Scientist: The target is a probable nicotinate-nucleotide adenylyltransferase from Chloroflexota. The site is a largely helical surface with a short stretch of strand and nearby loops, and the binder is a 65-residue minibinder with three helices.

The target sequence is: MTMNWSGRIDHMRIGIFGGTFDPPHIGHLILAAEALEQLKLDKVLWALTADPPHKQGQVISPVDVRLQLLQAALADNSAFEISRVEIDRPGPHYAVDTVRILQEQYAQAALIYLFGSDSLRDLISWHTPQDLTARVGGYGVMHRPAIEVDLAALERDIPGITAKVQFIDSPLVEISARQIRQRAAAGQTYRYFLPQRVFDLVEAFNLYRPVGIQEEGK

The starting binder is: MPTLAELADALLEKAKSIPKGQRRAWFIEAVAKFFKEMRAYHREQRLANGEDPDDVDALLRLTFQ

Backbone model:
Amino acid sequence: MTMNWSGRIDHMRIGIFGGTFDPPHIGHLILAAEALEQLKLDKVLWALTADPPHKQGQVISPVDVRLQLLQAALADNSAFEISRVEIDRPGPHYAVDTVRILQEQYAQAALIYLFGSDSLRDLISWHTPQDLTARVGGYGVMHRPAIEVDLAALERDIPGITAKVQFIDSPLVEISARQIRQRAAAGQTYRYFLPQRVFDLVEAFNLYRPVGIQEEGK
Amino acid sequence: MPTLAELADALLEKAKSIPKGQRRAWFIEAVAKFFKEMRAYHREQRLANGEDPDDVDALLRLTFQ
Repeated sequence: MTMNWSGRIDHMRIGIFGGTFDPPHIGHLILAAEALEQLKLDKVLWALTADPPHKQGQVISPVDVRLQLLQAALADNSAFEISRVEIDRPGPHYAVDTVRILQEQYAQAALIYLFGSDSLRDLISWHTPQDLTARVGGYGVMHRPAIEVDLAALERDIPGITAKVQFIDSPLVEISARQIRQRAAAGQTYRYFLPQRVFDLVEAFNLYRPVGIQEEGK
Repeated sequence: MPTLAELADALLEKAKSIPKGQRRAWFIEAVAKFFKEMRAYHREQRLANGEDPDDVDALLRLTFQ
């Protein structure tokens, strides 16, 4: 709904959570749920990444597969919505552009960009980080124990950012999509790393198993 | 047009009739076809509502429930 720009005051707080989600997993869900509660968000937009990093030679599932898996992960929380903001337009896909476009759609909302403290530490190296910071209503930051962030230095380089940072107190869940893909490929268990519906799709369609390794039979 | 949840249920049921070695490729093609059809359906709905059928901002407002 984009009618809020017609003079209606919209007090919504909307989280933006970007990722490759190949597959989405319980770590993603826990972070988003903690952000929803602690940052008092009305919803979280899960923005599927159009330009996932592949510098490590990793094969990334097609966008449509990742969309289906993401829907399966989000189906039981009506505050979680999929955003196609990156995949439905040509690149490059910088965070500042994602926020600008979403702000046009949610003219009166505060957009809260969600990422880990490692991303916050490296934010100065992002495309136009001062412009991004001016555009967001805030940053929701998952603390990572091994990551130190020098907020004073960050404030010097990006004036105003300290007032926009809110840390999320989330349980530390040390799993990753790459770990899950590796476990599936090796025939190792990954059941409890995934929501049931995501697991069902991954298993039924052998999404991360090499074709030549699959066993005959049930 | 089915929802993504309805699509997932249909895909899981259909998997039983797909040979195991073909399931991944079939799934990739099936979801790609669905999203192509969904974009065409929403284009027709925008046209029927007197909107620009190729409006990129309208595409960005699509939700998958």

What kind of evidence do we have?

Colleague: Every structure and effect on binding here is inferred by computation, not observed in an experiment.

Scientist: The first mutant is Phe64→Leu, in the binder's tail, where the phenylalanine rests against the target's Arg84. What happens?

Colleague: Predicted binding is about the same, so the starting design stays. The leucine lies against the target's Leu67 and Ile82, and binder Arg39 gains a salt bridge to target Asp64. The tail seems able to settle with either hydrophobic side chain.

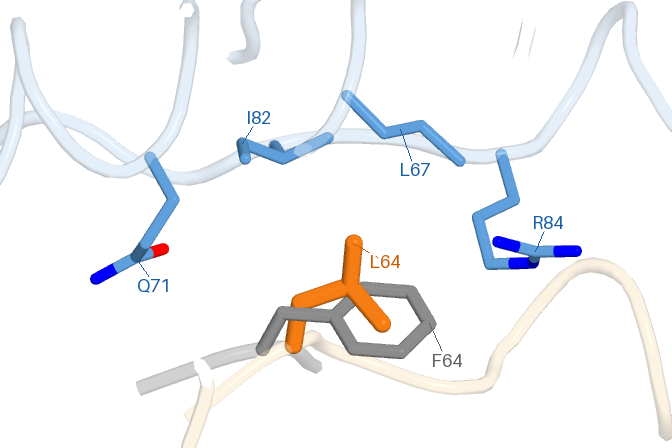
Phe64→Leu, with the old side chain in gray, the new one in orange, and target residues Leu67, Gln71, Ile82 and Arg84 in blue. In every panel, a dashed line is a polar contact in that particular model; a bond that most other predictions lack is treated as absent in the text.

Scientist: What about Phe35→His in the binder's second helix? That ring touches the target's Asp64 and Leu67.

Colleague: It is predicted to boost binding greatly, and this becomes the best design so far. The binder shifts its pose, and histidine keeps both neighbors while hydrogen bonding to target Asp64 and Gln68. A ring with polar nitrogens probably suits this partly polar patch better than a hydrocarbon ring.

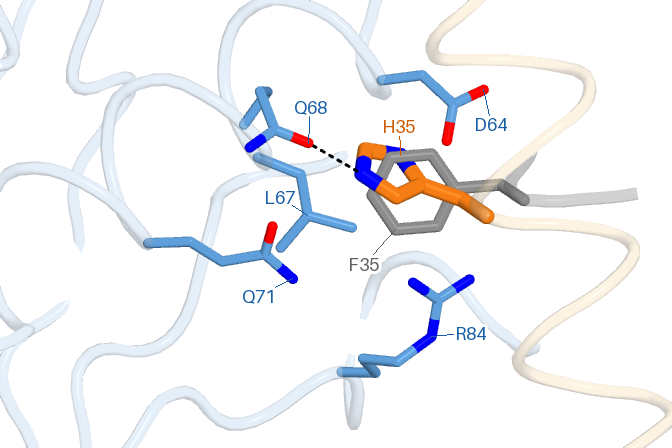
Phe35→His among target residues Asp64, Leu67, Gln68, Gln71 and Arg84.

Scientist: Keeping His35, take Ala15→Ile/Arg23→Tyr. The old residues, in the first and second helices, both touch the target's Phe205.

Colleague: That mutant is expected to be a far weaker binder and is set aside. It has no reliable placement on the target, so there are no new contacts to interpret. Crowding around Phe205 is plausible, but this pair alone cannot show which change is responsible.

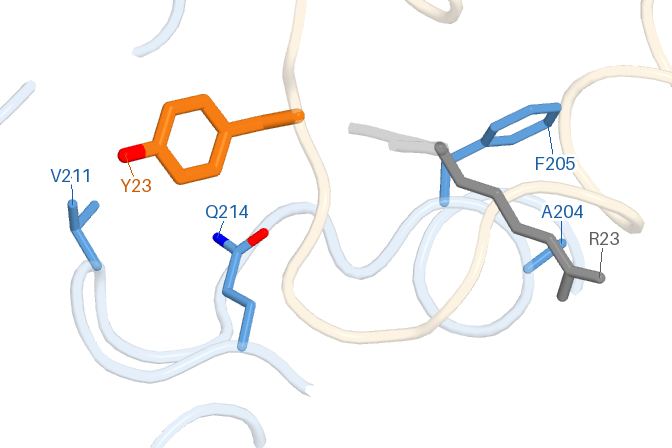
Arg23→Tyr, with the mutant laid onto the earlier pose, near target Ala204, Phe205, Val211 and Gln214.

Scientist: And Leu7→Phe/Leu11→Ala, in the first helix? Leu7 only grazes target Gln68, while Leu11 meets both Gln68 and Phe205.

Colleague: Together they are predicted to boost binding, and both carry forward. Phe7 lies against Gln68, Ala11 still touches Phe205, and binder Phe27 reaches target Leu201. Some contacts go, including the hydrogen bond from His35 to target Asp64. Redistributing bulk may seat the helix better, though neither change can take the credit alone.

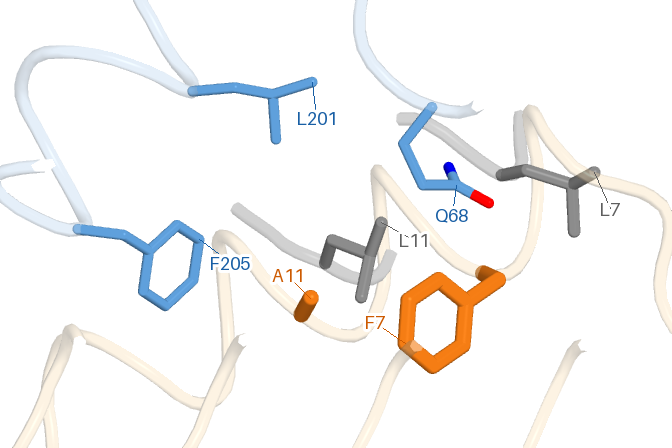
Leu7→Phe/Leu11→Ala beside target Gln68, Leu201 and Phe205.

Scientist: Asp55, in the binder's third helix, has no lasting contact with the target. What does Asp55→Asn do?

Colleague: It leaves predicted binding essentially unchanged and is not kept. Asparagine finds no steady partner either, although His35 regains its hydrogen bond to target Asp64. The charge at this position seems to matter little.

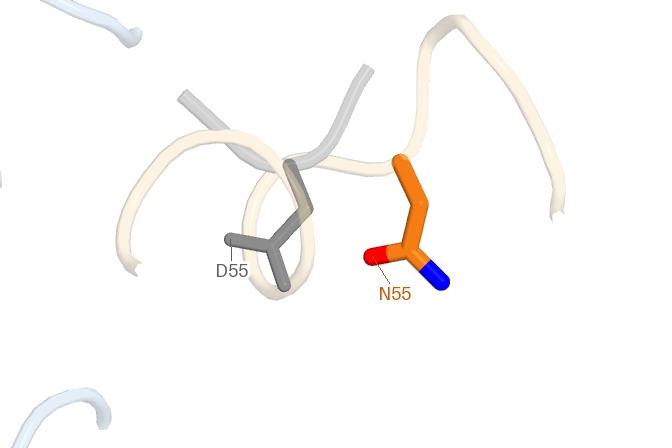
Asp55→Asn, with the old binder laid onto the new pose and no target residue close enough to draw.

Scientist: How does Arg23→Met fare, given that the arginine lies against target Phe205?

Colleague: It is predicted to diminish binding, so arginine stays. Methionine still touches Phe205, and binder Arg24 adds a hydrogen bond between its backbone and that residue's. The contacts don't explain the loss, though arginine's charge or polar tip may contribute something.

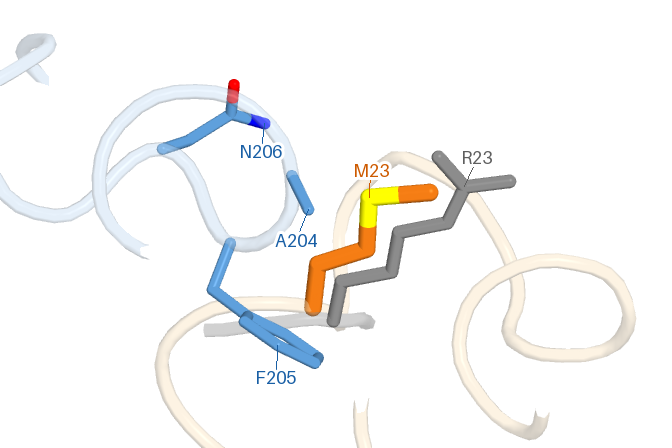
Arg23→Met near target Ala204, Phe205 and Asn206.

Scientist: Phe27, in the second helix, sits among the target's Val65, Gln68, Leu201, Phe205 and Leu207. What comes of Phe27→Tyr?

Colleague: The mutant is expected to bind about as well, and Phe27 remains. Tyrosine keeps Val65, Phe205 and Leu207 as neighbors. Elsewhere, binder Leu59 meets target Asp88, and binder Leu4 loses its backbone hydrogen bond to Gln68. This mostly hydrophobic patch apparently tolerates a hydroxyl on the ring without rewarding it.

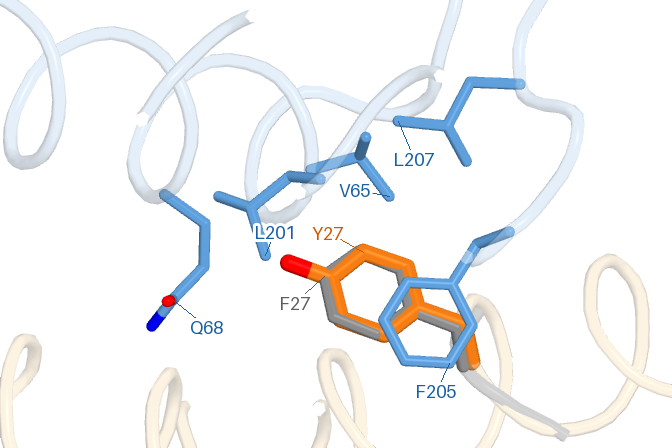
Phe27→Tyr among target Val65, Gln68, Leu201, Phe205 and Leu207.

Scientist: Consider Leu60→Tyr in the third helix, where leucine lies along target Ile82, Ser83 and Arg84.

Colleague: No real difference in binding is predicted, so leucine stays. Tyrosine touches the target's Leu67, Ile82 and Arg84, and hydrogen bonds to that arginine. The new bond may simply replace one with water, for little net gain.

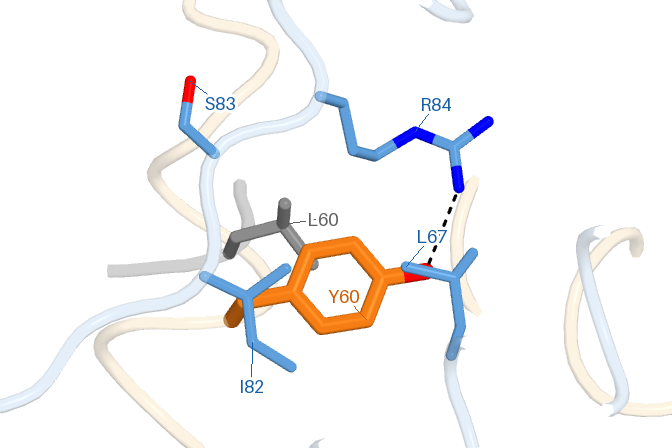
Leu60→Tyr beside target Leu67, Ile82, Ser83 and Arg84.

Scientist: Leu4, early in the first helix, touches target Gln71 and hydrogen bonds through its backbone to Gln68. What about Leu4→Arg?

Colleague: Predicted binding is level with the best design so far, which stands. Arginine keeps both interactions but brings a positive charge near the target's Arg84, while His35 recovers its hydrogen bond to Asp64 and its packing with Gln68. These effects may offset each other, or each may be small.

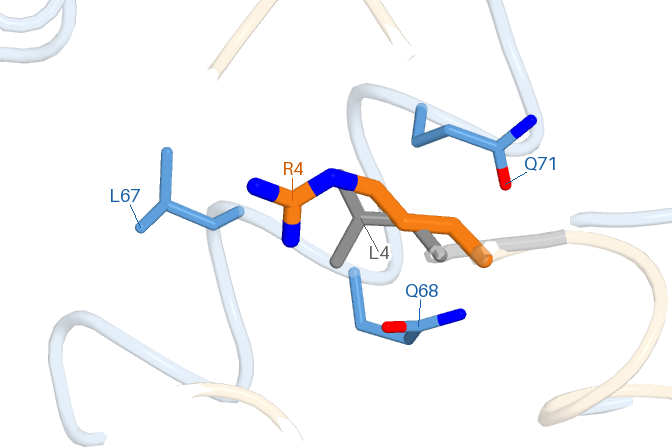
Leu4→Arg near target Leu67, Gln68 and Gln71.

Scientist: What does Arg23→Tyr do by itself, at that contact with target Phe205?

Colleague: It is predicted to diminish binding severely and is dropped. Again no trustworthy bound arrangement emerges, so this change could account for the earlier paired result without Ile15. Since methionine also falls short, the position may prefer a side chain that is both flexible and charged, with a rigid ring fitting worst.

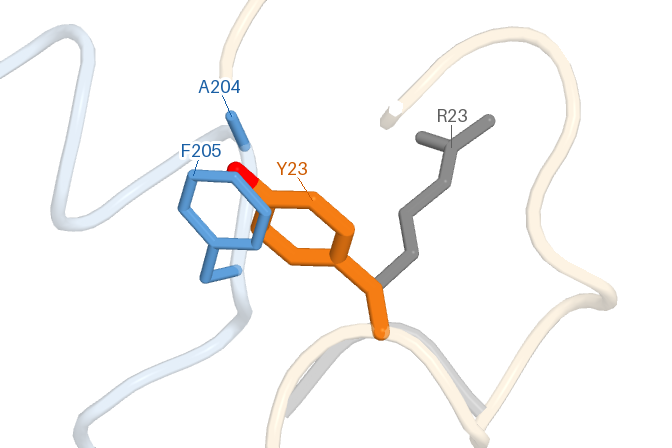
Arg23→Tyr, with the mutant laid onto the earlier pose, beside target Ala204 and Phe205.

Scientist: And Lys20→Thr, at the start of the second helix? The lysine touches target Glu215, and its backbone hydrogen bonds to Asn206.

Colleague: Binding is expected to be much the same, and lysine is retained. Threonine gives up Glu215 but preserves the backbone bond, which suggests that the lysine side chain adds little.

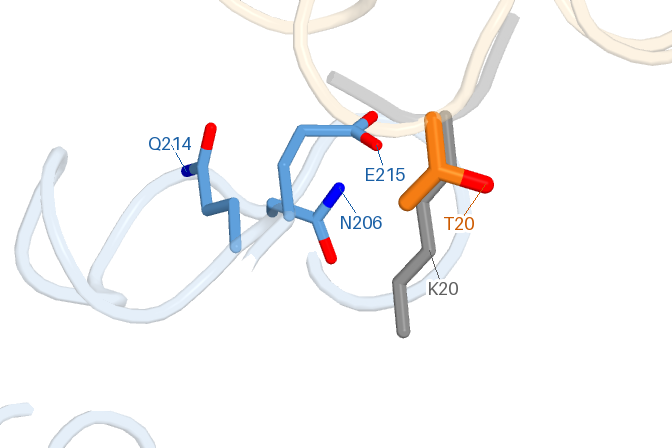
Lys20→Thr near target Asn206, Gln214 and Glu215.

Scientist: Ala8, in the first helix, just brushes the target's Gln68, Arg197 and Leu201. How does Ala8→Val turn out?

Colleague: This is expected to be a weaker binder, so alanine stays. Valine makes fuller contact with Leu201, and binder Arg24 gains a backbone hydrogen bond to Phe205, but Leu4 loses its bond to Gln68. The branched side chain may nudge the helix out of place, and valine also favors helices less than alanine does.

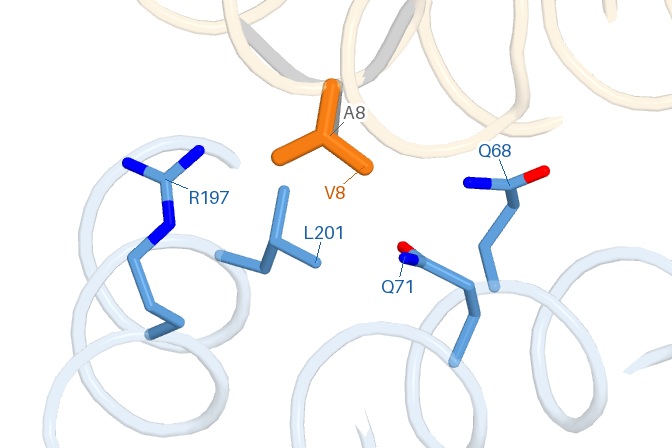
Ala8→Val among target Gln68, Gln71, Arg197 and Leu201.

Scientist: Take Leu4→Gln/Ala11→His. Leu4 has its backbone bond to target Gln68 and its contact with Gln71, while Ala11 touches Phe205.

Colleague: The pair is predicted to diminish binding and is not adopted. Gln4 hydrogen bonds to Gln71 but loses the bond to Gln68, and His11 still meets Phe205. The second helix gains contacts, while binder Leu60 parts from target Arg84. The binder may sit less favorably, but the two changes cannot be separated here.

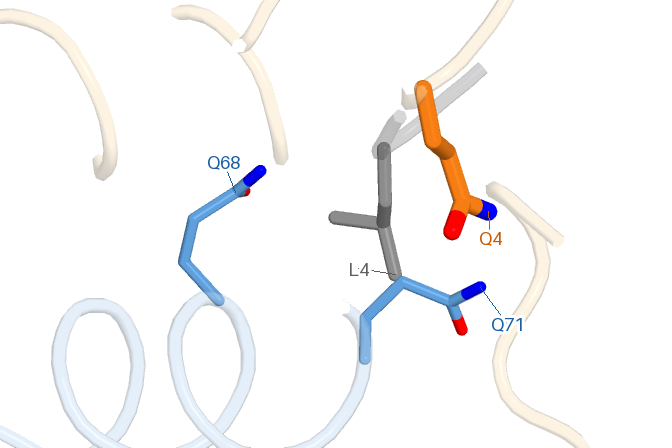
Leu4→Gln beside target Gln68 and Gln71.

Scientist: What of Asp55→Asn/Asp57→Pro in the third helix? Asp55 has no steady partner, and Asp57 only skims target Gln105.

Colleague: Predicted binding hardly moves, and neither change is kept. Asn55 remains unengaged, Pro57 lightly brushes target Asp88 and Gln105, and His35 regains its bond to Asp64. Proline often disrupts helices, but this stretch may be too peripheral for that to matter.

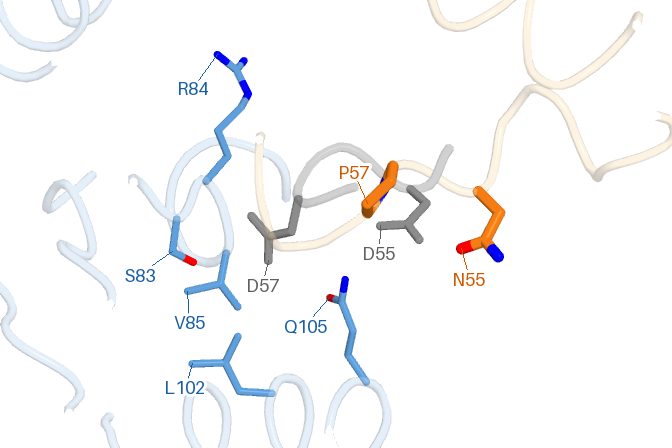
Asp55→Asn/Asp57→Pro with target Ser83, Arg84, Val85, Leu102 and Gln105.

Scientist: How about Phe27→Val, where the ring contacts target Val65, Gln68, Leu201, Phe205 and Leu207?

Colleague: A much weaker binder is expected, so Phe27 stays. Of those neighbors, valine reaches only Phe205. Leu4 also loses its backbone bond, and binder Lys20 comes near the similarly charged target Arg209. Given that tyrosine is tolerated, a large ring is probably needed to span this patch.

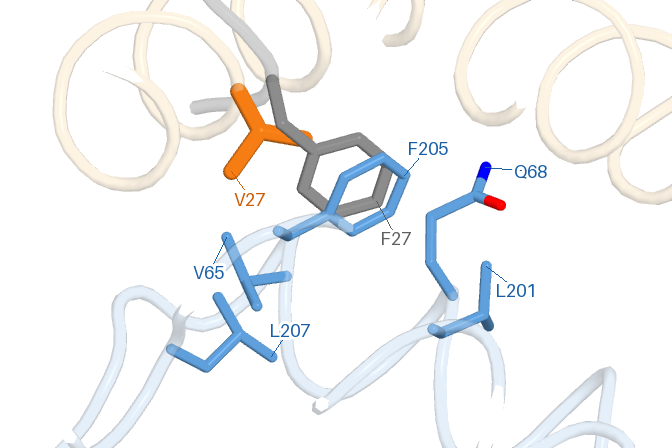
Phe27→Val among target Val65, Gln68, Leu201, Phe205 and Leu207.

Scientist: And Leu4→Pro, replacing the leucine that touches target Gln71 and bonds through its backbone to Gln68?

Colleague: That is predicted to boost binding greatly, making it the best design so far. Proline keeps both interactions, and binder Ala8, Ile28 and Ala32 now rest against target Leu201, Pro62 and Asp64, respectively, while Leu60 leaves Arg84. The local contacts don't explain the gain. Proline suits the first turn of a helix, so it may steady this end in a way leucine, arginine and glutamine do not.

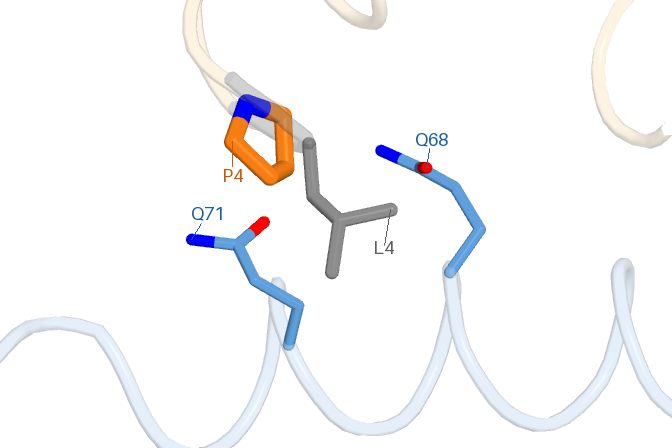
Leu4→Pro beside target Gln68 and Gln71.

Scientist: With Pro4 in place, consider Leu12→Val/Arg39→Glu. Leu12, in the first helix, touches target Asp200 and Leu201. Arg39, in the second, lies against target Arg84, another positive residue.

Colleague: This mutant is predicted to diminish binding sharply and is discarded. Val12 touches Asp200 and Ala204 but loses Leu201, and Glu39 finds no steady partner despite being opposite in charge to Arg84. The third helix also trades contacts, with Leu62 losing its hold on target Arg84, Val85 and Gln105. Lost hydrophobic packing or that rearrangement could be responsible, so neither change can be singled out.

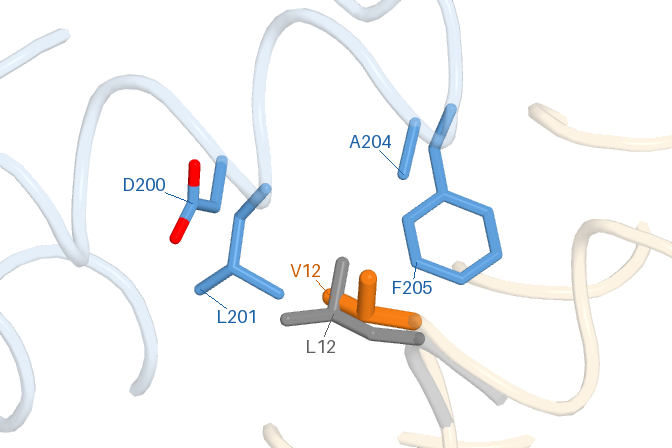
Leu12→Val near target Asp200, Leu201, Ala204 and Phe205.

Scientist: What does Leu62→Arg do? That third-helix leucine touches target Val85, Ile101 and Gln105, and its backbone hydrogen bonds to the backbone of Arg84.

Colleague: It is expected to make a weaker binder, so leucine stays. Arg62 has no lasting target contact, and binder Ala32 loses target Asp64, although Arg39 gains a salt bridge there. A charged side chain probably suits the hydrophobic surface of Val85 and Ile101 poorly.

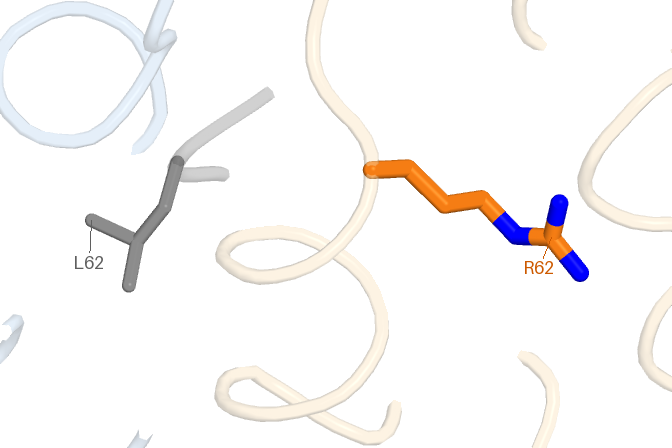
Leu62→Arg, with the old binder laid onto the new pose and no target residue close enough to draw.

Scientist: Which design comes out best overall?

Colleague: The one carrying Leu4→Pro/Leu7→Phe/Leu11→Ala/Phe35→His. It is expected to be a far stronger binder than the start, and its interface is predicted with confidence.

Its sequence is: MPTPAEFADAALEKAKSIPKGQRRAWFIEAVAKFHKEMRAYHREQRLANGEDPDDVDALLRLTFQ

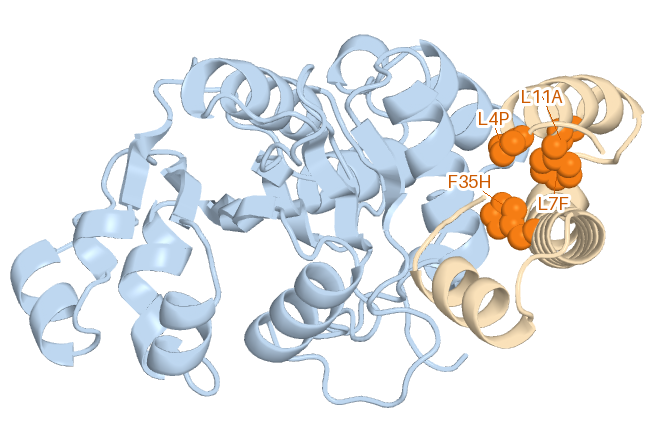
The whole final complex, with the target in pale blue, the binder in pale orange, and side chains that differ from the start as orange spheres.

Scientist: So what does this target want from a binder?

Colleague: The predictions favor an aromatic ring at binder position 27, covering the target's Val65, Leu201, Phe205 and Leu207, and a histidine at 35 that can hydrogen bond to target Asp64 and Gln68. They also favor arginine at 23 beside target Phe205, and leucine at 62 against target Val85 and Ile101. Along the binder's first helix, they prefer proline at 4, a small alanine at 8, and Phe7 together with Ala11. Leu12 and Arg39 are worth keeping, though the evidence covers them only as a pair.

They argue against tyrosine or methionine at 23, valine at 8 or 27, and arginine at 62, while the changes tried at binder positions 20, 55, 57, 60 and 64 make little difference. An added hydrogen bond or salt bridge does not by itself mean stronger predicted binding, so each change has to be judged by how the whole binder sits.